# Designing a minibinder for an acyl carrier protein

The target is an acyl carrier protein from Katanobacteria.

Target sequence: MVDKSQKMDTTVKDKIYQIIARQLGIDLGGLKPEMELISDLNIAPLDLVDLIAFLEEQFKMEIPAEEVKKLKTLGDLEILIDEKVNEI

Starting binder: MTPRERRAWRVRLATARFLALGWAFQDFGPGWDDAELDRGRRLLASARDDLVEAVVRSGDPALDPRRVEAAADGLIERLERALGEARARQRQ

The two are predicted to dock like this:
Amino acid sequence: MVDKSQKMDTTVKDKIYQIIARQLGIDLGGLKPEMELISDLNIAPLDLVDLIAFLEEQFKMEIPAEEVKKLKTLGDLEILIDEKVNEI
Amino acid sequence: MTPRERRAWRVRLATARFLALGWAFQDFGPGWDDAELDRGRRLLASARDDLVEAVVRSGDPALDPRRVEAAADGLIERLERALGEARARQRQ
């Protein structure tokens, strides 16, 4: 049987990458978890806040501003959202 | 999610977005050009309006929309004052 935990992790990662690729106009293959959100992906800070708000809506979660401020890389974002999805 | 739970969640989401925009304004605002600053001001004002509206729509008697509005406006005023001081120092 398919592991629900692994299936949810893959689905979350796929949705995050698709949303970011769409917002930045970058092919999915160009996104790597070690990339920094602001400096490597060139997301303006105001656009980062809006991206996070969009992800909160899509995943029906809340990410406090203190946690947004701490996000540095795409991988940090993946882990944070995955953790919040699995807290249920 | 029940309609009541969704309305409460929308208050928390609006709060988080407003505060995150405030921190972006505080941390990055001194370095913005005029266009970026104008956009930051518009987003912050819109987020403030969205927060107050979410509080009103929640119908939560523990939340006073007038007090939330006053607190949000106070933060914006403090952010603008700090920005003005930071940019004045840059012009030295």

All structures and binding effects here are computed rather than measured, and may be mistaken.

## The binder's helical face

Problem: How does the starting binder, our first reference, fare with lysine in place of both Arg10 and Arg39?

Solution: It is predicted to bind far worse. Arg10 forms a salt bridge with the target's Glu57, while Arg39 rests on its Leu46 and pairs with Asp47 and Asp50. The candidate has no reliable modelled position on the target. Lysine keeps the charge, so arginine's reach and broad hydrogen-bonding group may matter at either site.

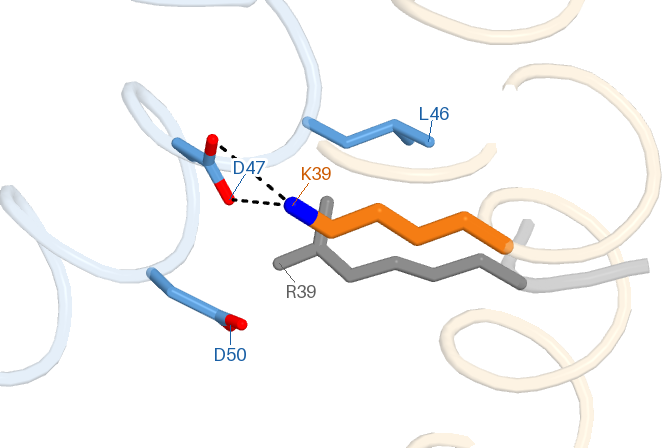
Lysine in place of Arg39 near the target's Leu46, Asp47 and Asp50, with the old side chain gray, the new one orange and target residues blue. These views use one predicted model apiece and draw its polar contacts as dashes; some don't hold up in repeat predictions, and the text doesn't count them.

Problem: What follows from glutamate in place of Leu13 and lysine in place of Leu21?

Solution: The candidate ranks far lower. In the reference, these helix 1 leucines lie against the target's Glu56 and Val49, respectively; now no dependable binding arrangement emerges. Glu13 would face a like charge and Lys21 a hydrophobic surface, so either could be responsible.

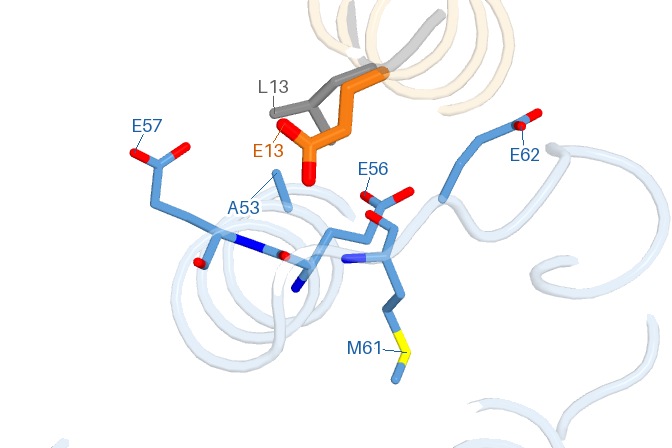
Glutamate in place of Leu13, overlaid on the reference pose, with the target's Glu56, Glu57 and Glu62.

## Helices 2 and 3 and the binder's loop

Problem: What is the effect of glutamate in place of Arg67, in helix 3?

Solution: This is a better predicted binder and becomes the reference. Neither side chain keeps in contact with the target, so the contacts do not explain the gain.

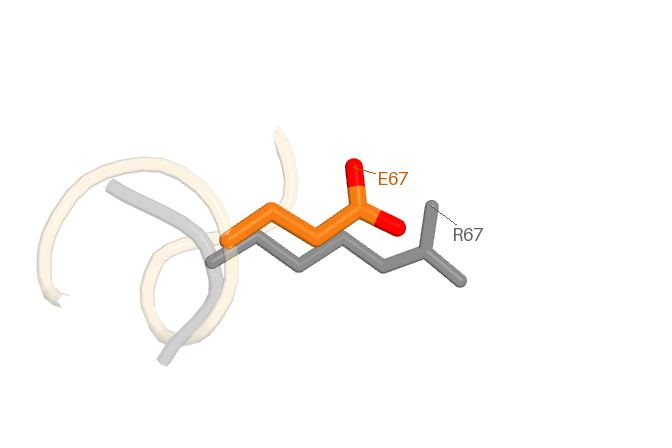
Glutamate in place of Arg67, with no target residue near enough to draw.

Problem: How does phenylalanine in place of Trp32 compare?

Solution: Predicted binding is much worse. Trp32, in the loop after helix 1, covers the target's Leu46, and with the smaller ring the candidate cannot be placed with confidence. This version of the binder may depend on tryptophan's larger surface.

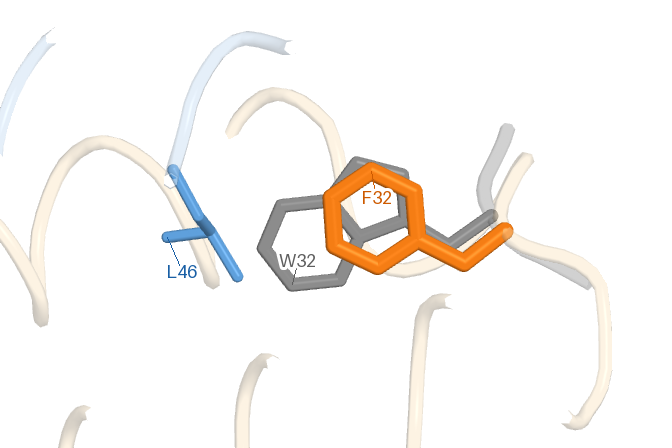
Phenylalanine in place of Trp32, with the target's Leu46.

Problem: What about leucine in place of Val52, in helix 2?

Solution: The ranking is essentially unchanged, and the reference stays. Neither residue has a lasting contact with the target. The binder's Arg39 loses its salt bridge to the target's Asp50, apparently at little cost.

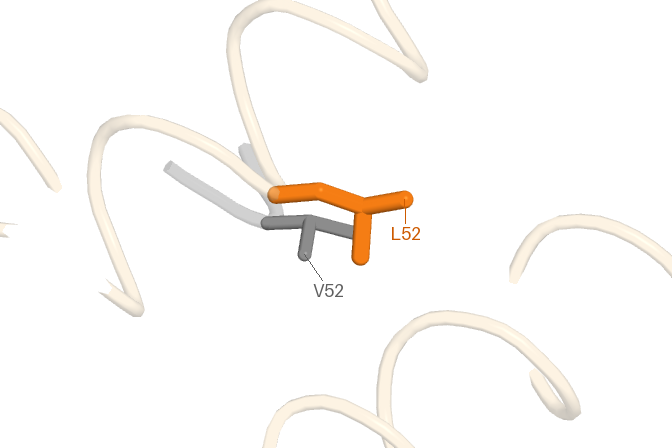
Leucine in place of Val52, with no target residue near enough to draw.

## Around the target's Pro45, Val49 and Lys69

Problem: How does a candidate fare with methionine in place of Ala24 and tyrosine in place of Phe28?

Solution: It is a much poorer predicted binder. Met24 keeps alanine's contact with the target's Pro45 and reaches Val49, while Tyr28 meets Ile38 and Pro45 as phenylalanine does. The binder's Trp23 shifts from the target's Val49 toward Ala65 and Glu66. Methionine's length or tyrosine's hydroxyl may disturb the fit, but extra contacts evidently guarantee nothing.

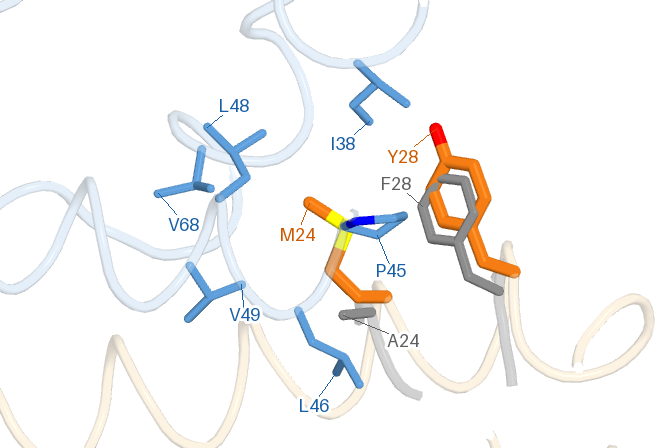
Methionine in place of Ala24 and tyrosine in place of Phe28, with the target's Ile38, Pro45 and Val49.

Problem: What happens with valine in place of Ala24 and leucine in place of Val52?

Solution: The candidate ranks higher, and both mutations enter the reference. Val24 touches the target's Leu46 as well as Pro45, while Leu52 stays clear of the interface. Since Leu52 alone made little difference, valine is the likelier source of the gain, perhaps by filling hydrophobic space that alanine leaves open.

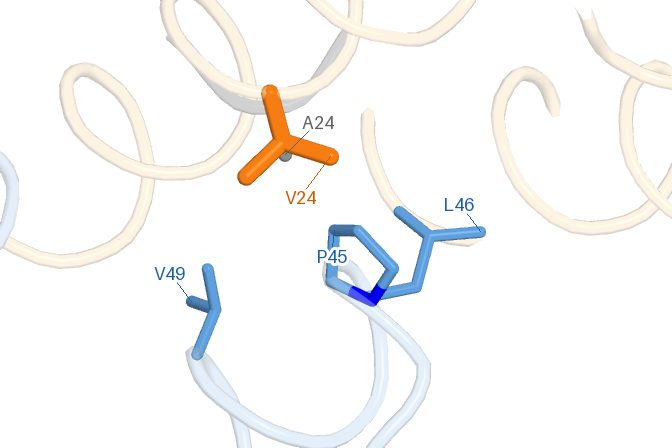
Valine in place of Ala24, with the target's Pro45, Leu46 and Val49.

Problem: What comes of arginine in place of Trp23 and phenylalanine in place of Trp32?

Solution: Together they are expected to hurt greatly. Trp23 lies along the target's Lys69, whereas Arg23 brings a positive charge up to that positive side chain. Phe32 still meets the target's Leu46. Repulsion is plausible, but Phe32 alone also fared badly in an earlier reference, so the blame cannot be assigned.

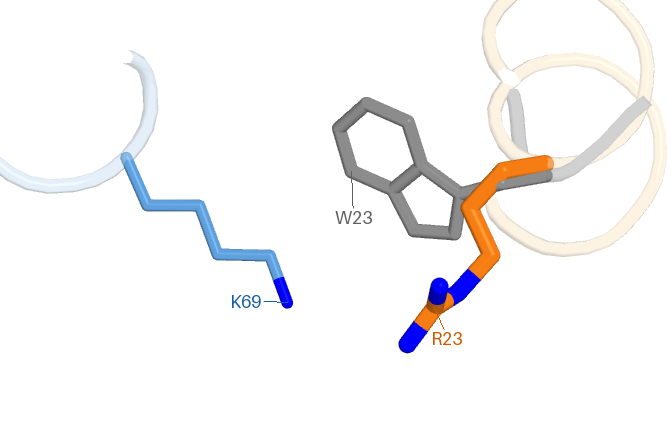
Arginine in place of Trp23 beside the target's Lys69, with the reference overlaid on the new pose.

Problem: How do tryptophan in place of Leu21 and glutamate in place of Trp23 compare?

Solution: This candidate is predicted to bind far worse. The old residues rest on the target's Val49 and Lys69, respectively, and the new pair yields no trustworthy pose. Trp21 may be too bulky, or the ring at position 23 may be missed.

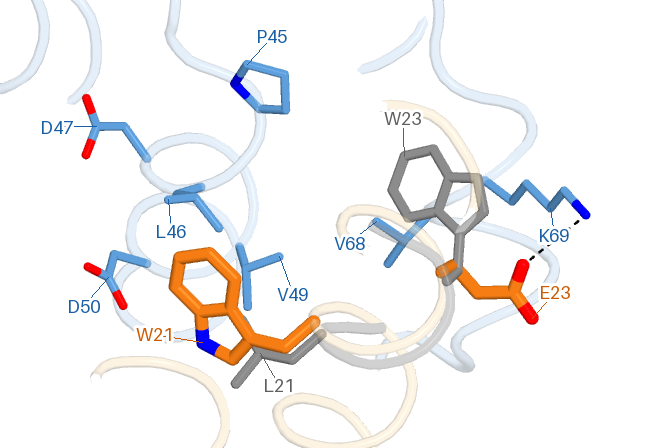
Tryptophan in place of Leu21 and glutamate in place of Trp23, with the target's Leu46, Val49 and Lys69.

Problem: What does serine in place of Leu21 do?

Solution: The ranking falls sharply. Leucine sits against the target's Val49, which serine only grazes. The binder's Val24 and Leu43 pick up contacts with Val49, while its Arg17 loses the salt bridge to the target's Asp50. Taken with the lysine and tryptophan candidates, this suggests that position 21 needs a medium-sized hydrophobic side chain.

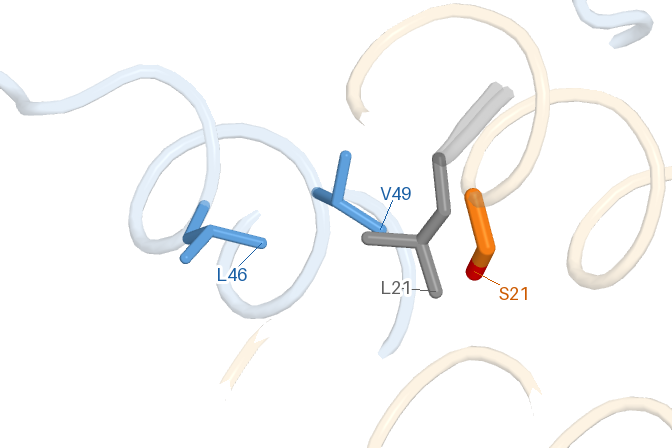
Serine in place of Leu21, with the target's Leu46 and Val49.

Problem: What is the result of histidine in place of Phe28 and glutamine in place of Glu36?

Solution: A much poorer predicted binder results. His28 keeps the contact with the target's Pro45, but its smaller, polar ring may suit proline less well. In helix 2, Glu36 brushes the target's Ala44 and Leu46, whereas Gln36 makes no consistent contact. Either mutation could account for the loss.

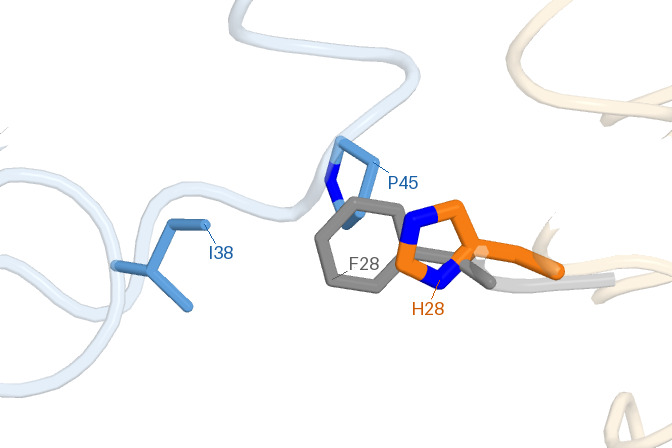
Histidine in place of Phe28, with the target's Ile38 and Pro45.

Problem: How does the binder respond to phenylalanine in place of Trp32 and arginine in place of Glu36?

Solution: It ranks far below the reference. Phe32 retains the contact with the target's Leu46, which Arg36 only skims, and the binder's Arg39 regains its salt bridge to the target's Asp50. These contacts offer no clear cause for the drop.

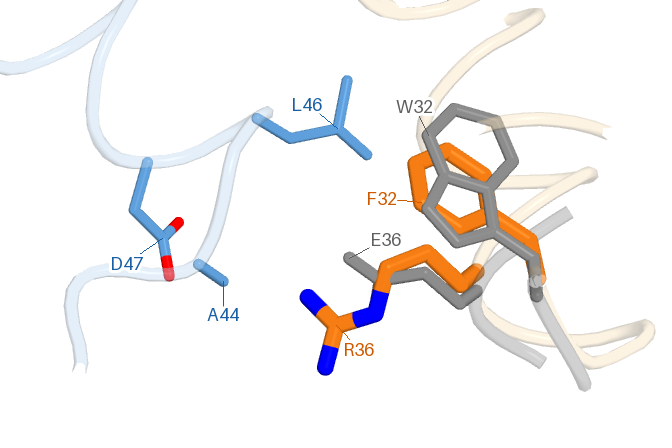
Phenylalanine in place of Trp32 and arginine in place of Glu36, with the target's Ala44, Leu46 and Asp47.

## Along helix 1 and into the loop

Problem: What changes with tyrosine in place of Arg17?

Solution: Predicted binding is about the same, so the reference stands. Arginine's salt bridge with the target's Asp50 gives way to a hydrogen bond, and the tyrosine ring lies across Val49, Asp50 and Ala53. The binder's Arg39 also pairs with Asp50 again. These gains seem to offset the lost charge pair.

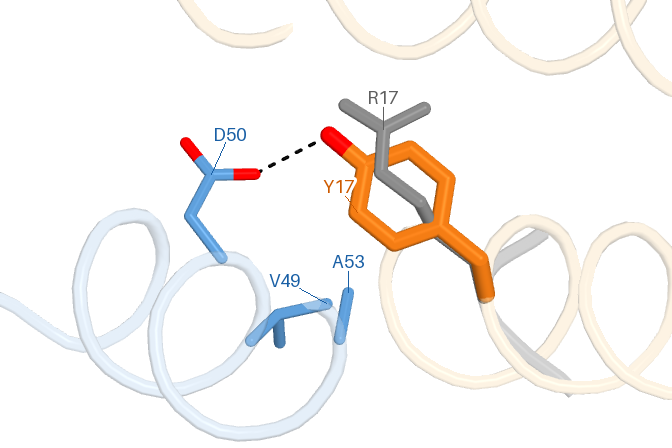
Tyrosine in place of Arg17, with the target's Val49, Asp50 and Ala53.

Problem: What follows from glycine in place of Ala16 and methionine in place of Phe28?

Solution: The pair is expected to hurt considerably. Ala16 lightly touches the target's Glu56 and the stretch from Ile63 to Ala65; glycine loses this, and the binder's Ala20 leaves Ala65. Met28 still meets the target's Pro45. Glycine may loosen the helix, or methionine may be a poor substitute for a flat ring.

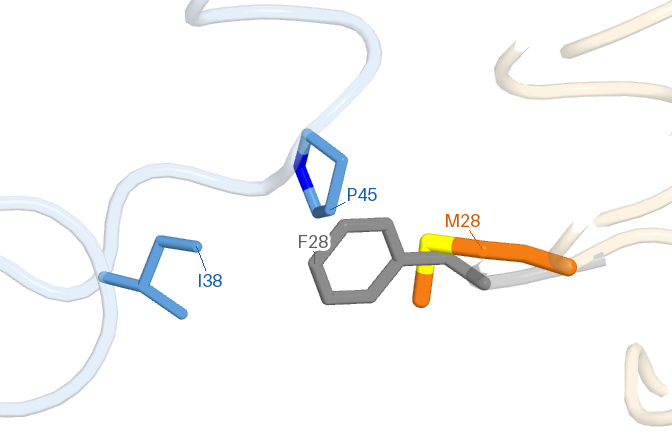
Methionine in place of Phe28, with the target's Ile38 and Pro45.

Problem: How does a candidate fare with serine in place of Ala16 and phenylalanine in place of Trp32?

Solution: It is predicted to bind better, and both mutations join the reference. Ser16 replaces alanine's glancing contacts with a hydrogen bond to the target's Glu62, while Phe32 stays on Leu46. Every earlier candidate with Phe32 ranked far lower, so its effect appears to depend on context. The hydrogen bond may contribute, but serine is never tried alone.

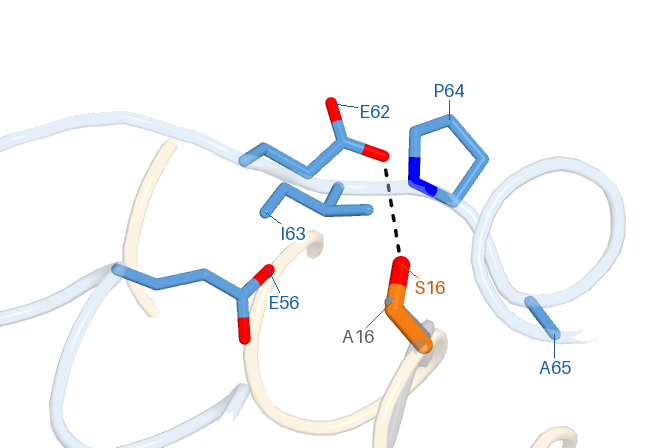
Serine in place of Ala16, with the target's Glu56, Glu62 and Ala65.

Problem: What does glutamate in place of Trp23 do by itself?

Solution: The candidate ranks lower. Glu23 forms a salt bridge with the target's Lys69, but the ring's packing is gone. The binder also loses the contacts of Trp9, Ser16 and Ala20 with the target's Met61, Glu62 and Ala65, respectively. An exposed charge pair seems to be worth less here than a broad ring that may help seat the helix.

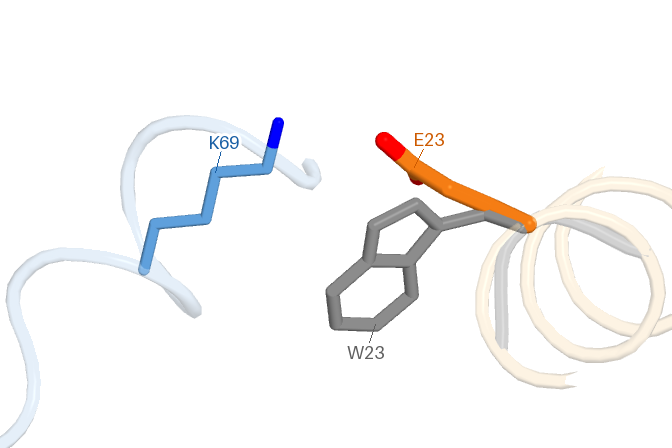
Glutamate in place of Trp23 beside the target's Lys69, with the reference overlaid on the new pose.

## What the target asks of a binder

The best design carries Ser16, Val24, Phe32, Leu52 and Glu67. It ranks far above the start, and its interface is predicted with confidence.

Final binder: MTPRERRAWRVRLATSRFLALGWVFQDFGPGFDDAELDRGRRLLASARDDLLEAVVRSGDPALDPREVEAAADGLIERLERALGEARARQRQ

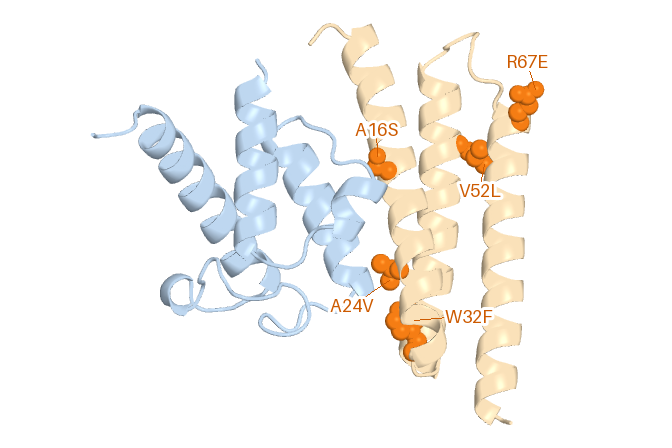
The final complex, with the target pale blue, the binder pale orange and side chains that differ from the start as orange spheres.

The predictions favor close hydrophobic cover of the target's Pro45, Leu46 and Val49. On the binder, that means leucine at 21, compact valine at 24, phenylalanine at 28 and an aromatic ring at 32, with Ala20 and Leu43 alongside. Tryptophan at 23 is preferred against the target's Lys69. Farther along, the binder's Leu13 meets the target's Glu56 and Glu62, and Trp9, never varied, packs against Glu57, Lys60 and Met61.

For the target's acidic residues, the favored design supplies Arg10 for Glu57, Arg12 and Ser16 for Glu62, Arg39 for Asp47, and Arg17 for Asp50, where tyrosine does about as well.

The predictions argue against a small polar residue at binder position 21 and against trading Trp23 for a charge, even a complementary one. They also caution against lysine at 10 and 39, glutamate at 13, glycine at 16, methionine at 24, and replacing Phe28 or Glu36, though these mutations appear only in pairs. Phenylalanine at 32 is favored only in the company of Ser16, so each mutation is best judged within the design that carries it.